# Exploring a minibinder against a BlaI/MecI/CopY family regulator

The target is a BlaI/MecI/CopY family transcriptional regulator from an uncultured Acetatifactor species.

Its sequence is: MKGKHQLTKTEYEIMCLLWQHPGRIKTKEVLGKMNLSGKNWKRQTLNTLLYRLDQKQLVERTHAYVESIASKERLLQLQTQDMLDDLYGGEYLNFIAALTKNTSIENILDECNVPQSLMLN

The starting binder, 70 residues long, is: TSEAELKAFKEFNRAFDEAMDENGDVSFEEFAAMLRQYRRALRAAGGADGDVEDILLYFLDQFDDEDEKD

The site centres on the target helix running from Arg43 to Gln55, together with nearby residues such as Lys26, Lys28, Trp41 and Arg61. The binder approaches it with three helices, a connecting loop and a tail.

All structures and outcomes here express a prediction model's opinion of the interface, and none has been measured. Each round mutates the best design so far, the incumbent, and is judged against it. Mutations carry forward only when the variant ranks higher.

## Round 1: Met20Glu

Met20, in the binder's first helix, rests against the target's Trp41 and Thr45. What happens when it becomes glutamate?

The variant ranks lower, and the starting design stays. No reliable pose emerges, so there are no new contacts to inspect. A plausible reading is that a carboxylate, which prefers water, is a poor substitute for methionine beside a tryptophan ring.

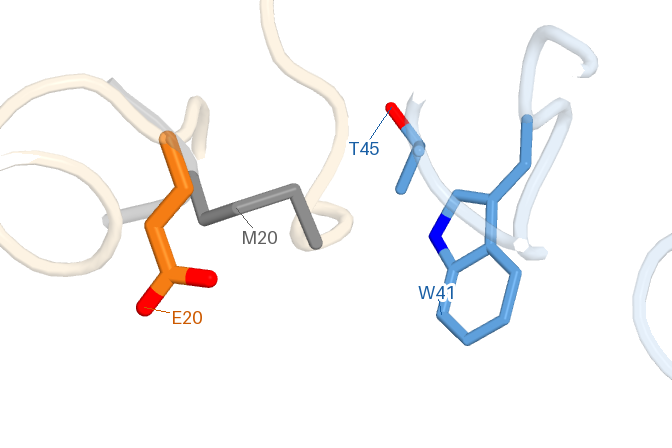
Met20Glu beside the target's Trp41 and Thr45, with the old side chain gray, the new one orange and target residues blue. Only one of the repeated predictions is pictured each time, with dashes for its possible hydrogen bonds; the discussion ignores those that don't recur across predictions.

## Round 2: Lys69Glu

Lys69, in the binder's tail, has no lasting contact with the target. What does reversing its charge with glutamate do?

The design ranks higher, and Lys69Glu is carried forward. Glu69 finds no steady partner either. Elsewhere, binder Met20 gains packing with target Leu49 and binder Tyr58 a backbone hydrogen bond to target Asn47, while some contacts with target Gln44 and Thr48 disappear. A more negative tail may suit this lysine- and arginine-rich site from a distance.

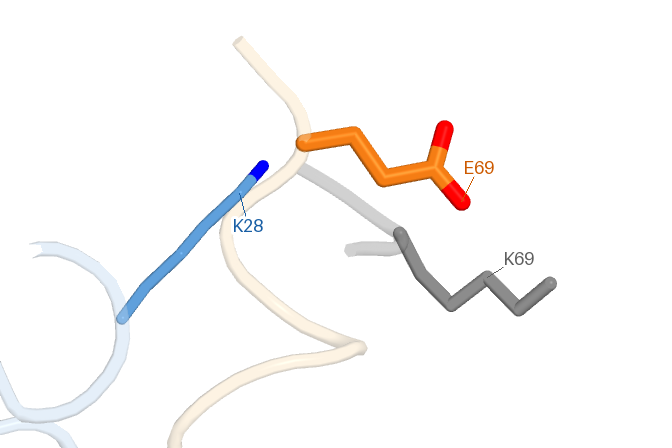
Lys69Glu, shown with the target's Lys28.

## Round 3: Phe16His and Asp65Arg

The binder's Phe16, in helix 1, lies across target Thr45, Thr48 and Leu49. Its tail residue Asp65 touches target Lys28 and forms a salt bridge with Arg43. How do histidine at 16 and arginine at 65 fare?

The pair ranks far lower and cannot be placed with confidence. Histidine offers less nonpolar surface, and arginine could repel the basic neighbours, so either might be responsible.

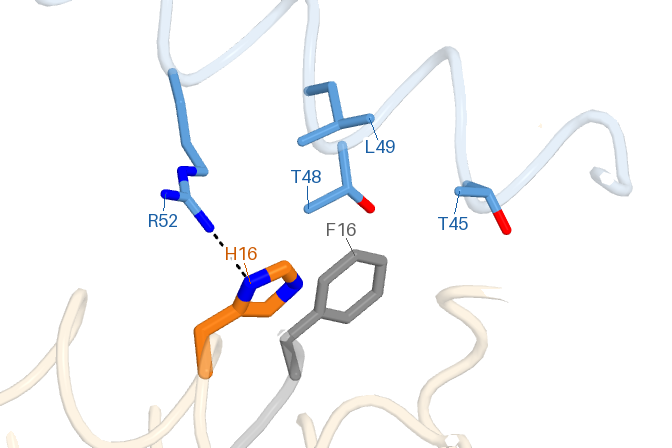
Phe16His with the target's Thr45, Thr48, Leu49 and Arg52.

## Round 4: Phe31Lys and Asp64Thr

Phe31, in the binder's second helix, grazes target Thr48, while Asp64 in its tail leans on target Ala64. Suppose they become lysine and threonine: what follows?

This variant ranks far lower, with an uncertain pose. Lysine might disturb packing among the binder's own helices, and threonine removes a negative charge from the tail. The two effects cannot be separated here.

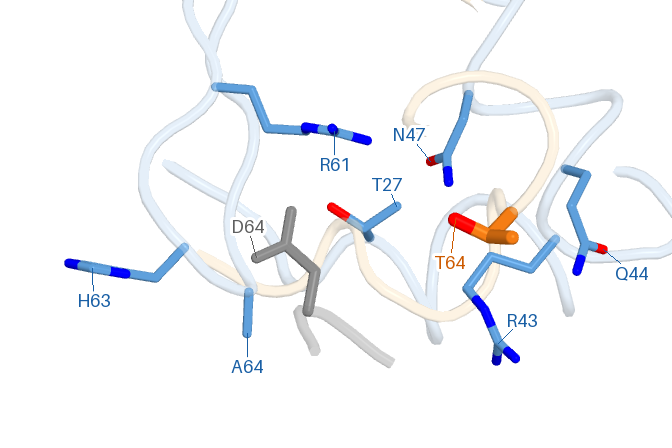
Asp64Thr amid target residues including Thr27, Arg61, His63 and Ala64.

## Round 5: Asn13Leu and Met20Phe

Along the binder's first helix, Asn13 meets target Arg52, and Met20 nestles against target Trp41, Thr45 and Leu49. What comes of leucine at 13 and phenylalanine at 20?

Together they rank far lower. The pose shifts: Leu13 only skims Arg52, Phe20 keeps Trp41 and Thr45 but misses Leu49, and binder Tyr58 and Asp61 lose their backbone hydrogen bonds to target Asn47. Losing a polar group or adding a rigid ring could each reseat the helix.

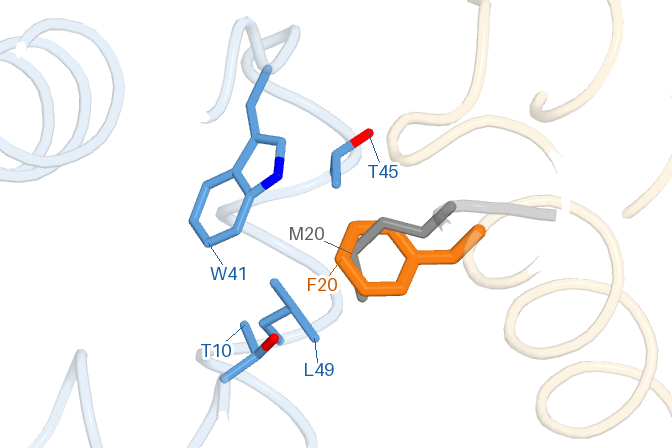
Met20Phe near the target's Trp41, Thr45 and Leu49.

## Round 6: Asp17Leu and Asp51Asn

Binder Asp17, in helix 1, forms a salt bridge with target Arg52, and binder Asp51, in helix 3, brushes target Tyr51. Where does the design land with leucine and asparagine in their places?

It ranks far lower, and no dependable pose is predicted. Leucine cannot form the salt bridge, which makes it a natural suspect, but Asp51Asn also removes a charge and may share the blame.

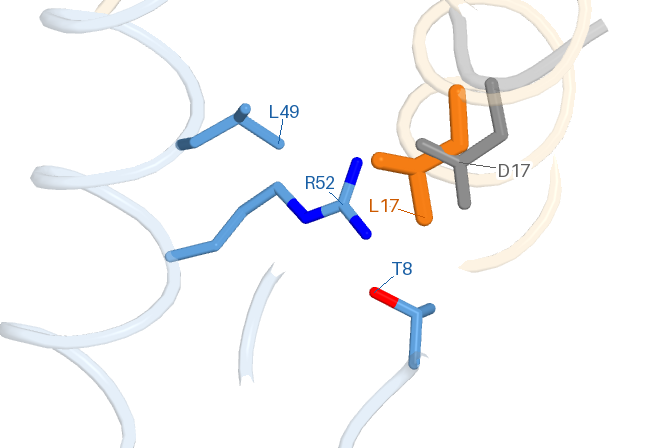
Asp17Leu with the target's Thr8, Leu49 and Arg52.

## Round 7: Phe9Ile and Asp65Val

Phe9, in the binder's first helix, presses against target Tyr51, and binder Asp65 pairs with target Arg43 beside Lys28. What if they become isoleucine and valine?

The result ranks far lower, its placement unresolved. Isoleucine lacks a flat ring to set against tyrosine, and valine has no charge to offer arginine. Either loss could matter.

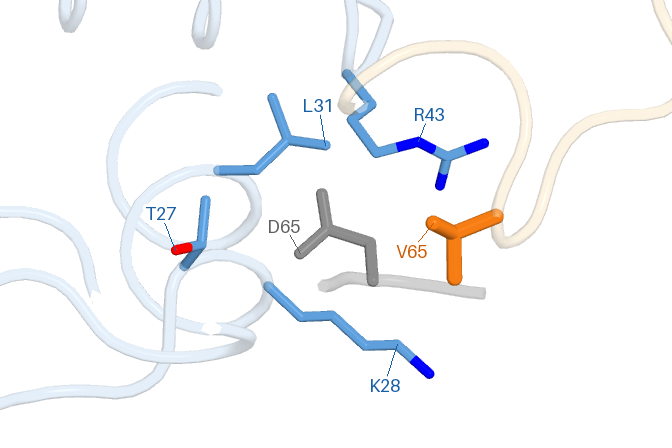
Asp65Val with the target's Thr27, Lys28, Leu31 and Arg43.

## Round 8: Gln62Glu and Glu68Phe

In the binder's tail, Gln62 lies against target Arg43, while Glu68 lightly touches target Lys26, Lys28 and Tyr65. What is the effect of glutamate at 62 with phenylalanine at 68?

The combination ranks lower. Glu62 only grazes target Asn47, Arg61 and Ala64, and Phe68 has no regular partner. The binder gains backbone hydrogen bonds to target Trp41 and Gln44 but loses those from Tyr58 and Asp61 to target Asn47. Net charge is unchanged, so the charge's location or the exposed ring may be at fault.

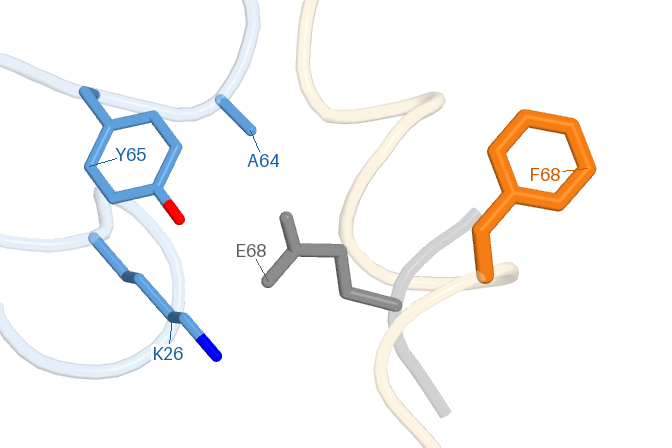
Glu68Phe with the target's Lys26, Ala64 and Tyr65.

## Round 9: Phe31Leu

The binder's Phe31 just reaches target Thr48 from helix 2. How does leucine compare?

Leucine ranks lower. It settles against target Gln44, and binder Phe9 and Phe12 gain packing. However, binder Met20 leaves target Leu49, and binder Tyr58 and Asp61 lose their backbone bonds to target Asn47. The new shape may alter how the helices sit, though these mixed changes give no clear cause.

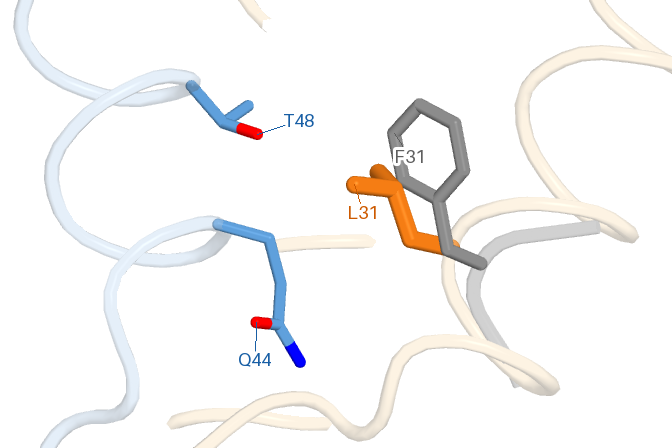
Phe31Leu beside the target's Gln44 and Thr48.

## Round 10: Asp70Tyr

Asp70 ends the binder chain and has no stable partner on the target. What does tyrosine do there?

The variant ranks lower. Tyr70 is equally unattached, and binder Tyr58 loses its packing against target Arg61. A less acidic tail or an exposed ring might contribute, but the contacts at position 70 do not explain the result.

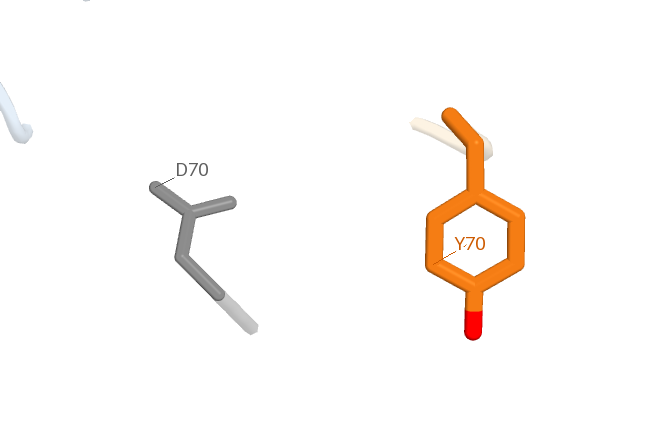
Asp70Tyr, with no target residue close enough to draw.

## Round 11: Asp51Ser

Asp51, in the binder's third helix, makes only glancing contact with target Tyr51. How does the design respond to serine?

It ranks far lower. Ser51 has no steady target contact. Binder Phe9 gains target Gln55, but binder Phe16 and Met20 lose target Leu49, and binder Val26 loses its backbone hydrogen bond to target Thr45. The aspartate may act indirectly, through its charge or by stabilizing the helix, which would also fit round 6.

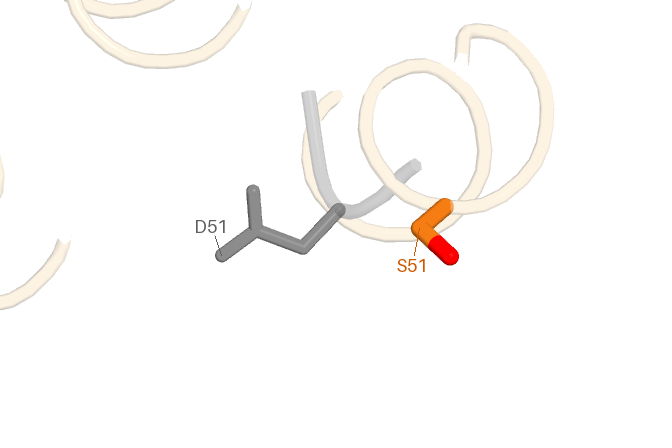
Asp51Ser, with no target residue near enough to appear.

## Round 12: Ile55Leu

Ile55, in the binder's third helix, sits against target Tyr51. What happens with its isomer, leucine?

The two designs rank about the same, so the incumbent stays. Leu55 also meets Tyr51, suggesting that this contact does not depend on where the side chain branches.

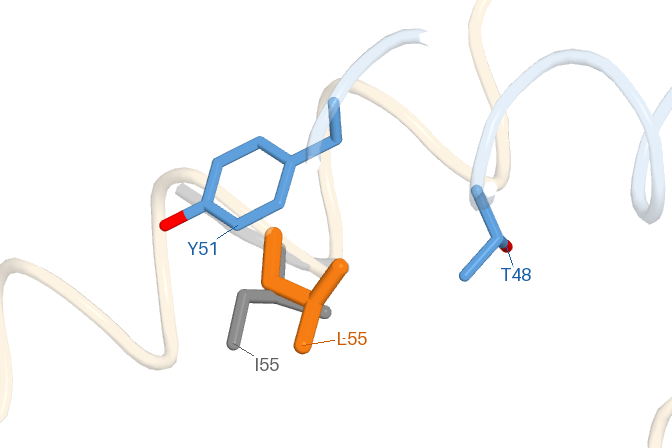
Ile55Leu beside the target's Thr48 and Tyr51.

## Round 13: Asp65Lys

The binder's Asp65 touches target Lys28 and makes a salt bridge to Arg43. Where does a lysine at this position leave the design?

It ranks far lower, without a trustworthy pose. A positive charge beside two basic residues probably turns attraction into repulsion. Because this mutation stands alone, it strengthens the suspicion that losing Asp65 contributes in rounds 3 and 7.

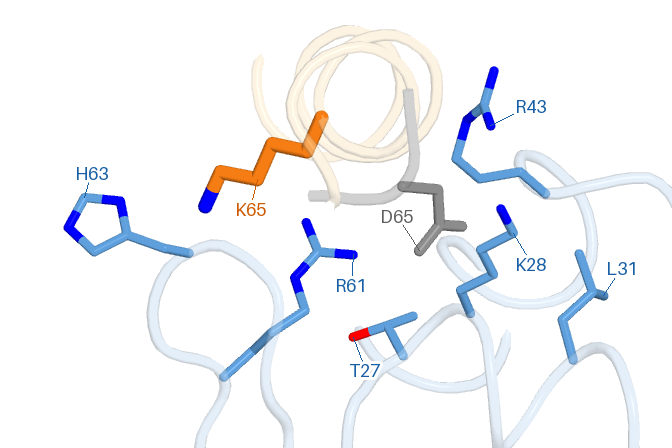
Asp65Lys among target residues including Lys28, Arg43 and Arg61.

## Round 14: Phe28Asp and Phe59Leu

Binder Phe28, in helix 2, has no persistent target contact, and binder Phe59, in helix 3, rests on target Gln44. What do aspartate at 28 and leucine at 59 bring?

The pair ranks higher, and both join Lys69Glu in the incumbent. Asp28 brushes target Lys42 and Gln44, while Leu59 lies against target Tyr51 and makes a backbone hydrogen bond to Asn47. Binder Phe9 gains target Arg52 and Gln55, and binder Phe12 regains target Thr48, although the binder's Met20, Val26 and Tyr58 give up contacts.

Leucine may fit the target helix better, and aspartate may suit the nearby lysine. Neither is tested alone, so neither can take the credit.

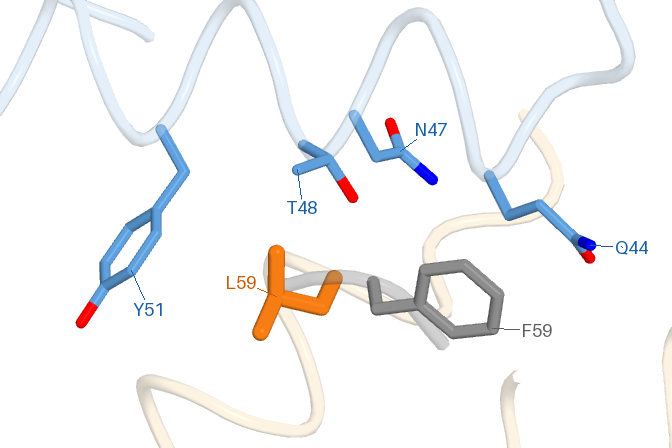
Phe59Leu with the target's Gln44, Asn47, Thr48 and Tyr51.

## Round 15: Ile55Thr and Asp70Gln

Binder Ile55 still leans on target Tyr51, and the binder's terminal Asp70 has no steady partner. What if they become threonine and glutamine?

The ranking is essentially level, and neither is kept. Thr55 maintains the contact with Tyr51, and Gln70 stays unattached. This suggests that the drop with Asp70Tyr involves more than a lost charge.

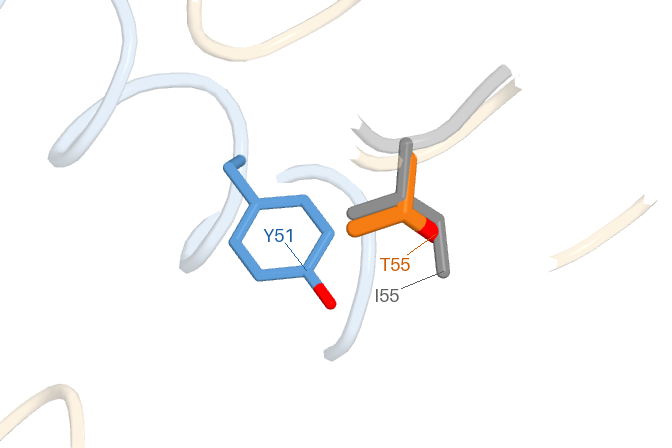
Ile55Thr beside the target's Tyr51.

## Round 16: Asp17Ser and Ile55Leu

The binder's Asp17 holds its salt bridge to target Arg52, and its Ile55 contacts target Tyr51. How do serine at 17 and leucine at 55 perform?

They rank far lower. Ser17 has no lasting contact, while Leu55 stays on Tyr51. The pose shifts, and binder Phe9 loses target Tyr51, Arg52 and Gln55, even as binder Glu66 gains a salt bridge to target Lys28. Since Ile55Leu alone is neutral in an earlier incumbent, losing Asp17 is the likelier cause.

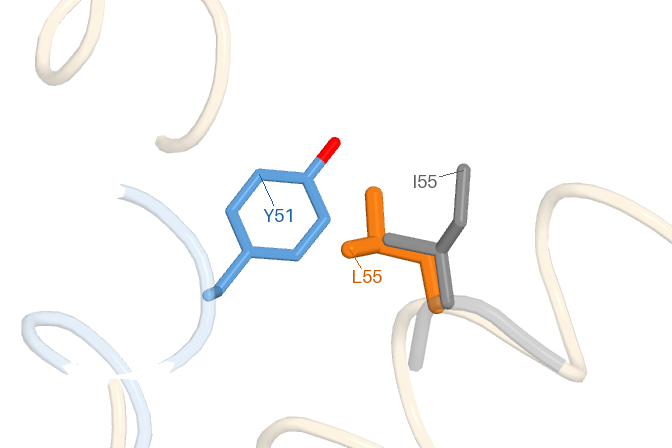
Ile55Leu, shown with the target's Tyr51.

## Round 17: Phe16Asp and Asp61Glu

Binder Phe16 covers target Thr45 and Thr48. Binder Asp61, just past helix 3, makes a salt bridge to target Arg61 and a backbone hydrogen bond to Asn47. What results from aspartate at 16 and glutamate at 61?

The variant ranks far lower and adopts a different pose. Asp16 pairs with target Arg43 and touches Gln44, while Glu61 has no steady contact. A new salt bridge apparently cannot replace the old arrangement, though either mutation could drive the move.

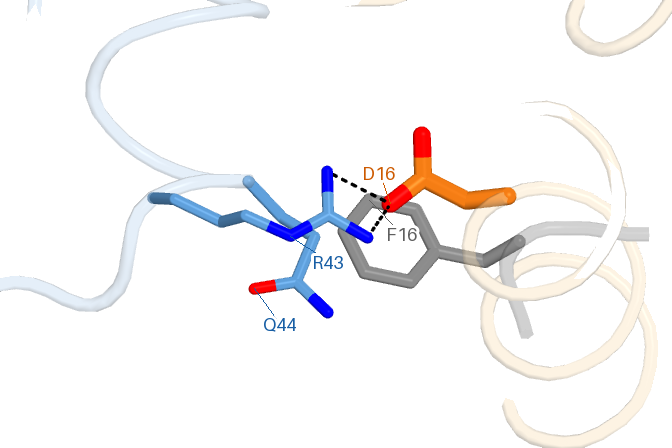
Phe16Asp with the target's Arg43 and Gln44.

## Round 18: Phe31Met and Ile55Val

Binder Phe31 now lies against target Gln44, and binder Ile55 against target Tyr51. How do methionine at 31 and valine at 55 compare?

They rank about even with the incumbent, which stays. Both keep their partners, although binder Val26 loses its backbone hydrogen bond to target Gln44. Flexible methionine may adapt better than leucine does in round 9, but the surrounding design also differs.

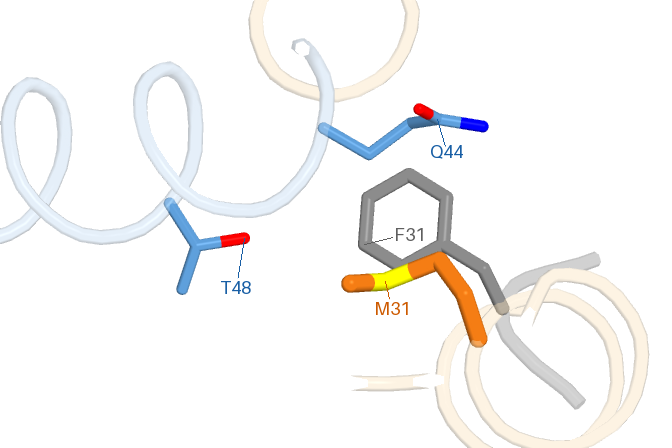
Phe31Met beside the target's Gln44 and Thr48.

## What this target wants from a binder

The best design overall carries Phe28Asp, Phe59Leu and Lys69Glu. It ranks far higher than the start, and its interface is confidently predicted.

Its sequence is: TSEAELKAFKEFNRAFDEAMDENGDVSDEEFAAMLRQYRRALRAAGGADGDVEDILLYLLDQFDDEDEED

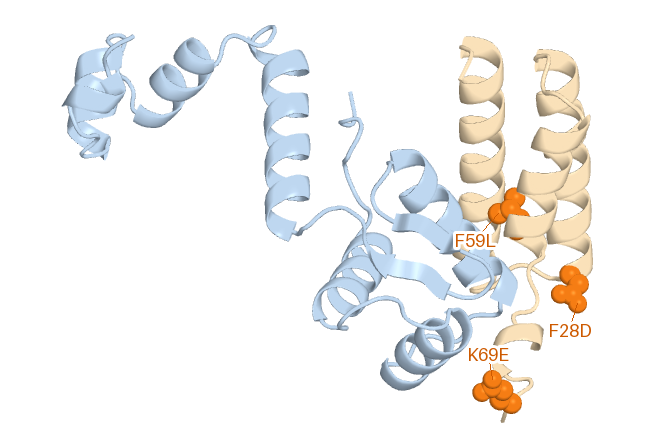
The whole final complex, with the target pale blue, the binder pale orange, and Phe28Asp, Phe59Leu and Lys69Glu as orange spheres.

The predictions favor nonpolar and aromatic side chains along the target helix. Binder Phe9, Tyr38, Ile55, Tyr58 and Leu59 gather around target Tyr51, while binder Phe12 and Phe16 cover target Thr48. Binder position 55 appears forgiving, accepting leucine alone and threonine or valine in paired mutations. Position 31 does well with phenylalanine, and perhaps methionine.

Around that patch, the predictions favor acids facing the target's basic residues. Binder Asp17, Asp25, Asp61 and Asp67 pair with target Arg52, Lys42, Arg61 and Lys26, respectively. Binder Asn13 adds hydrogen bonds to target Arg52, and binder Leu59 and Asp61 make backbone bonds to target Asn47. The binder's Asp51, Asp65 and Glu69 also look worth keeping, although none is a main contact in the final pose.

The predictions argue against lysine at binder positions 65 and 69, glutamate at 20, leucine at 31, serine at 51 and tyrosine at 70. Less certainly, because the evidence comes from paired mutations, they also discourage making Phe16 polar or removing the acid at 17.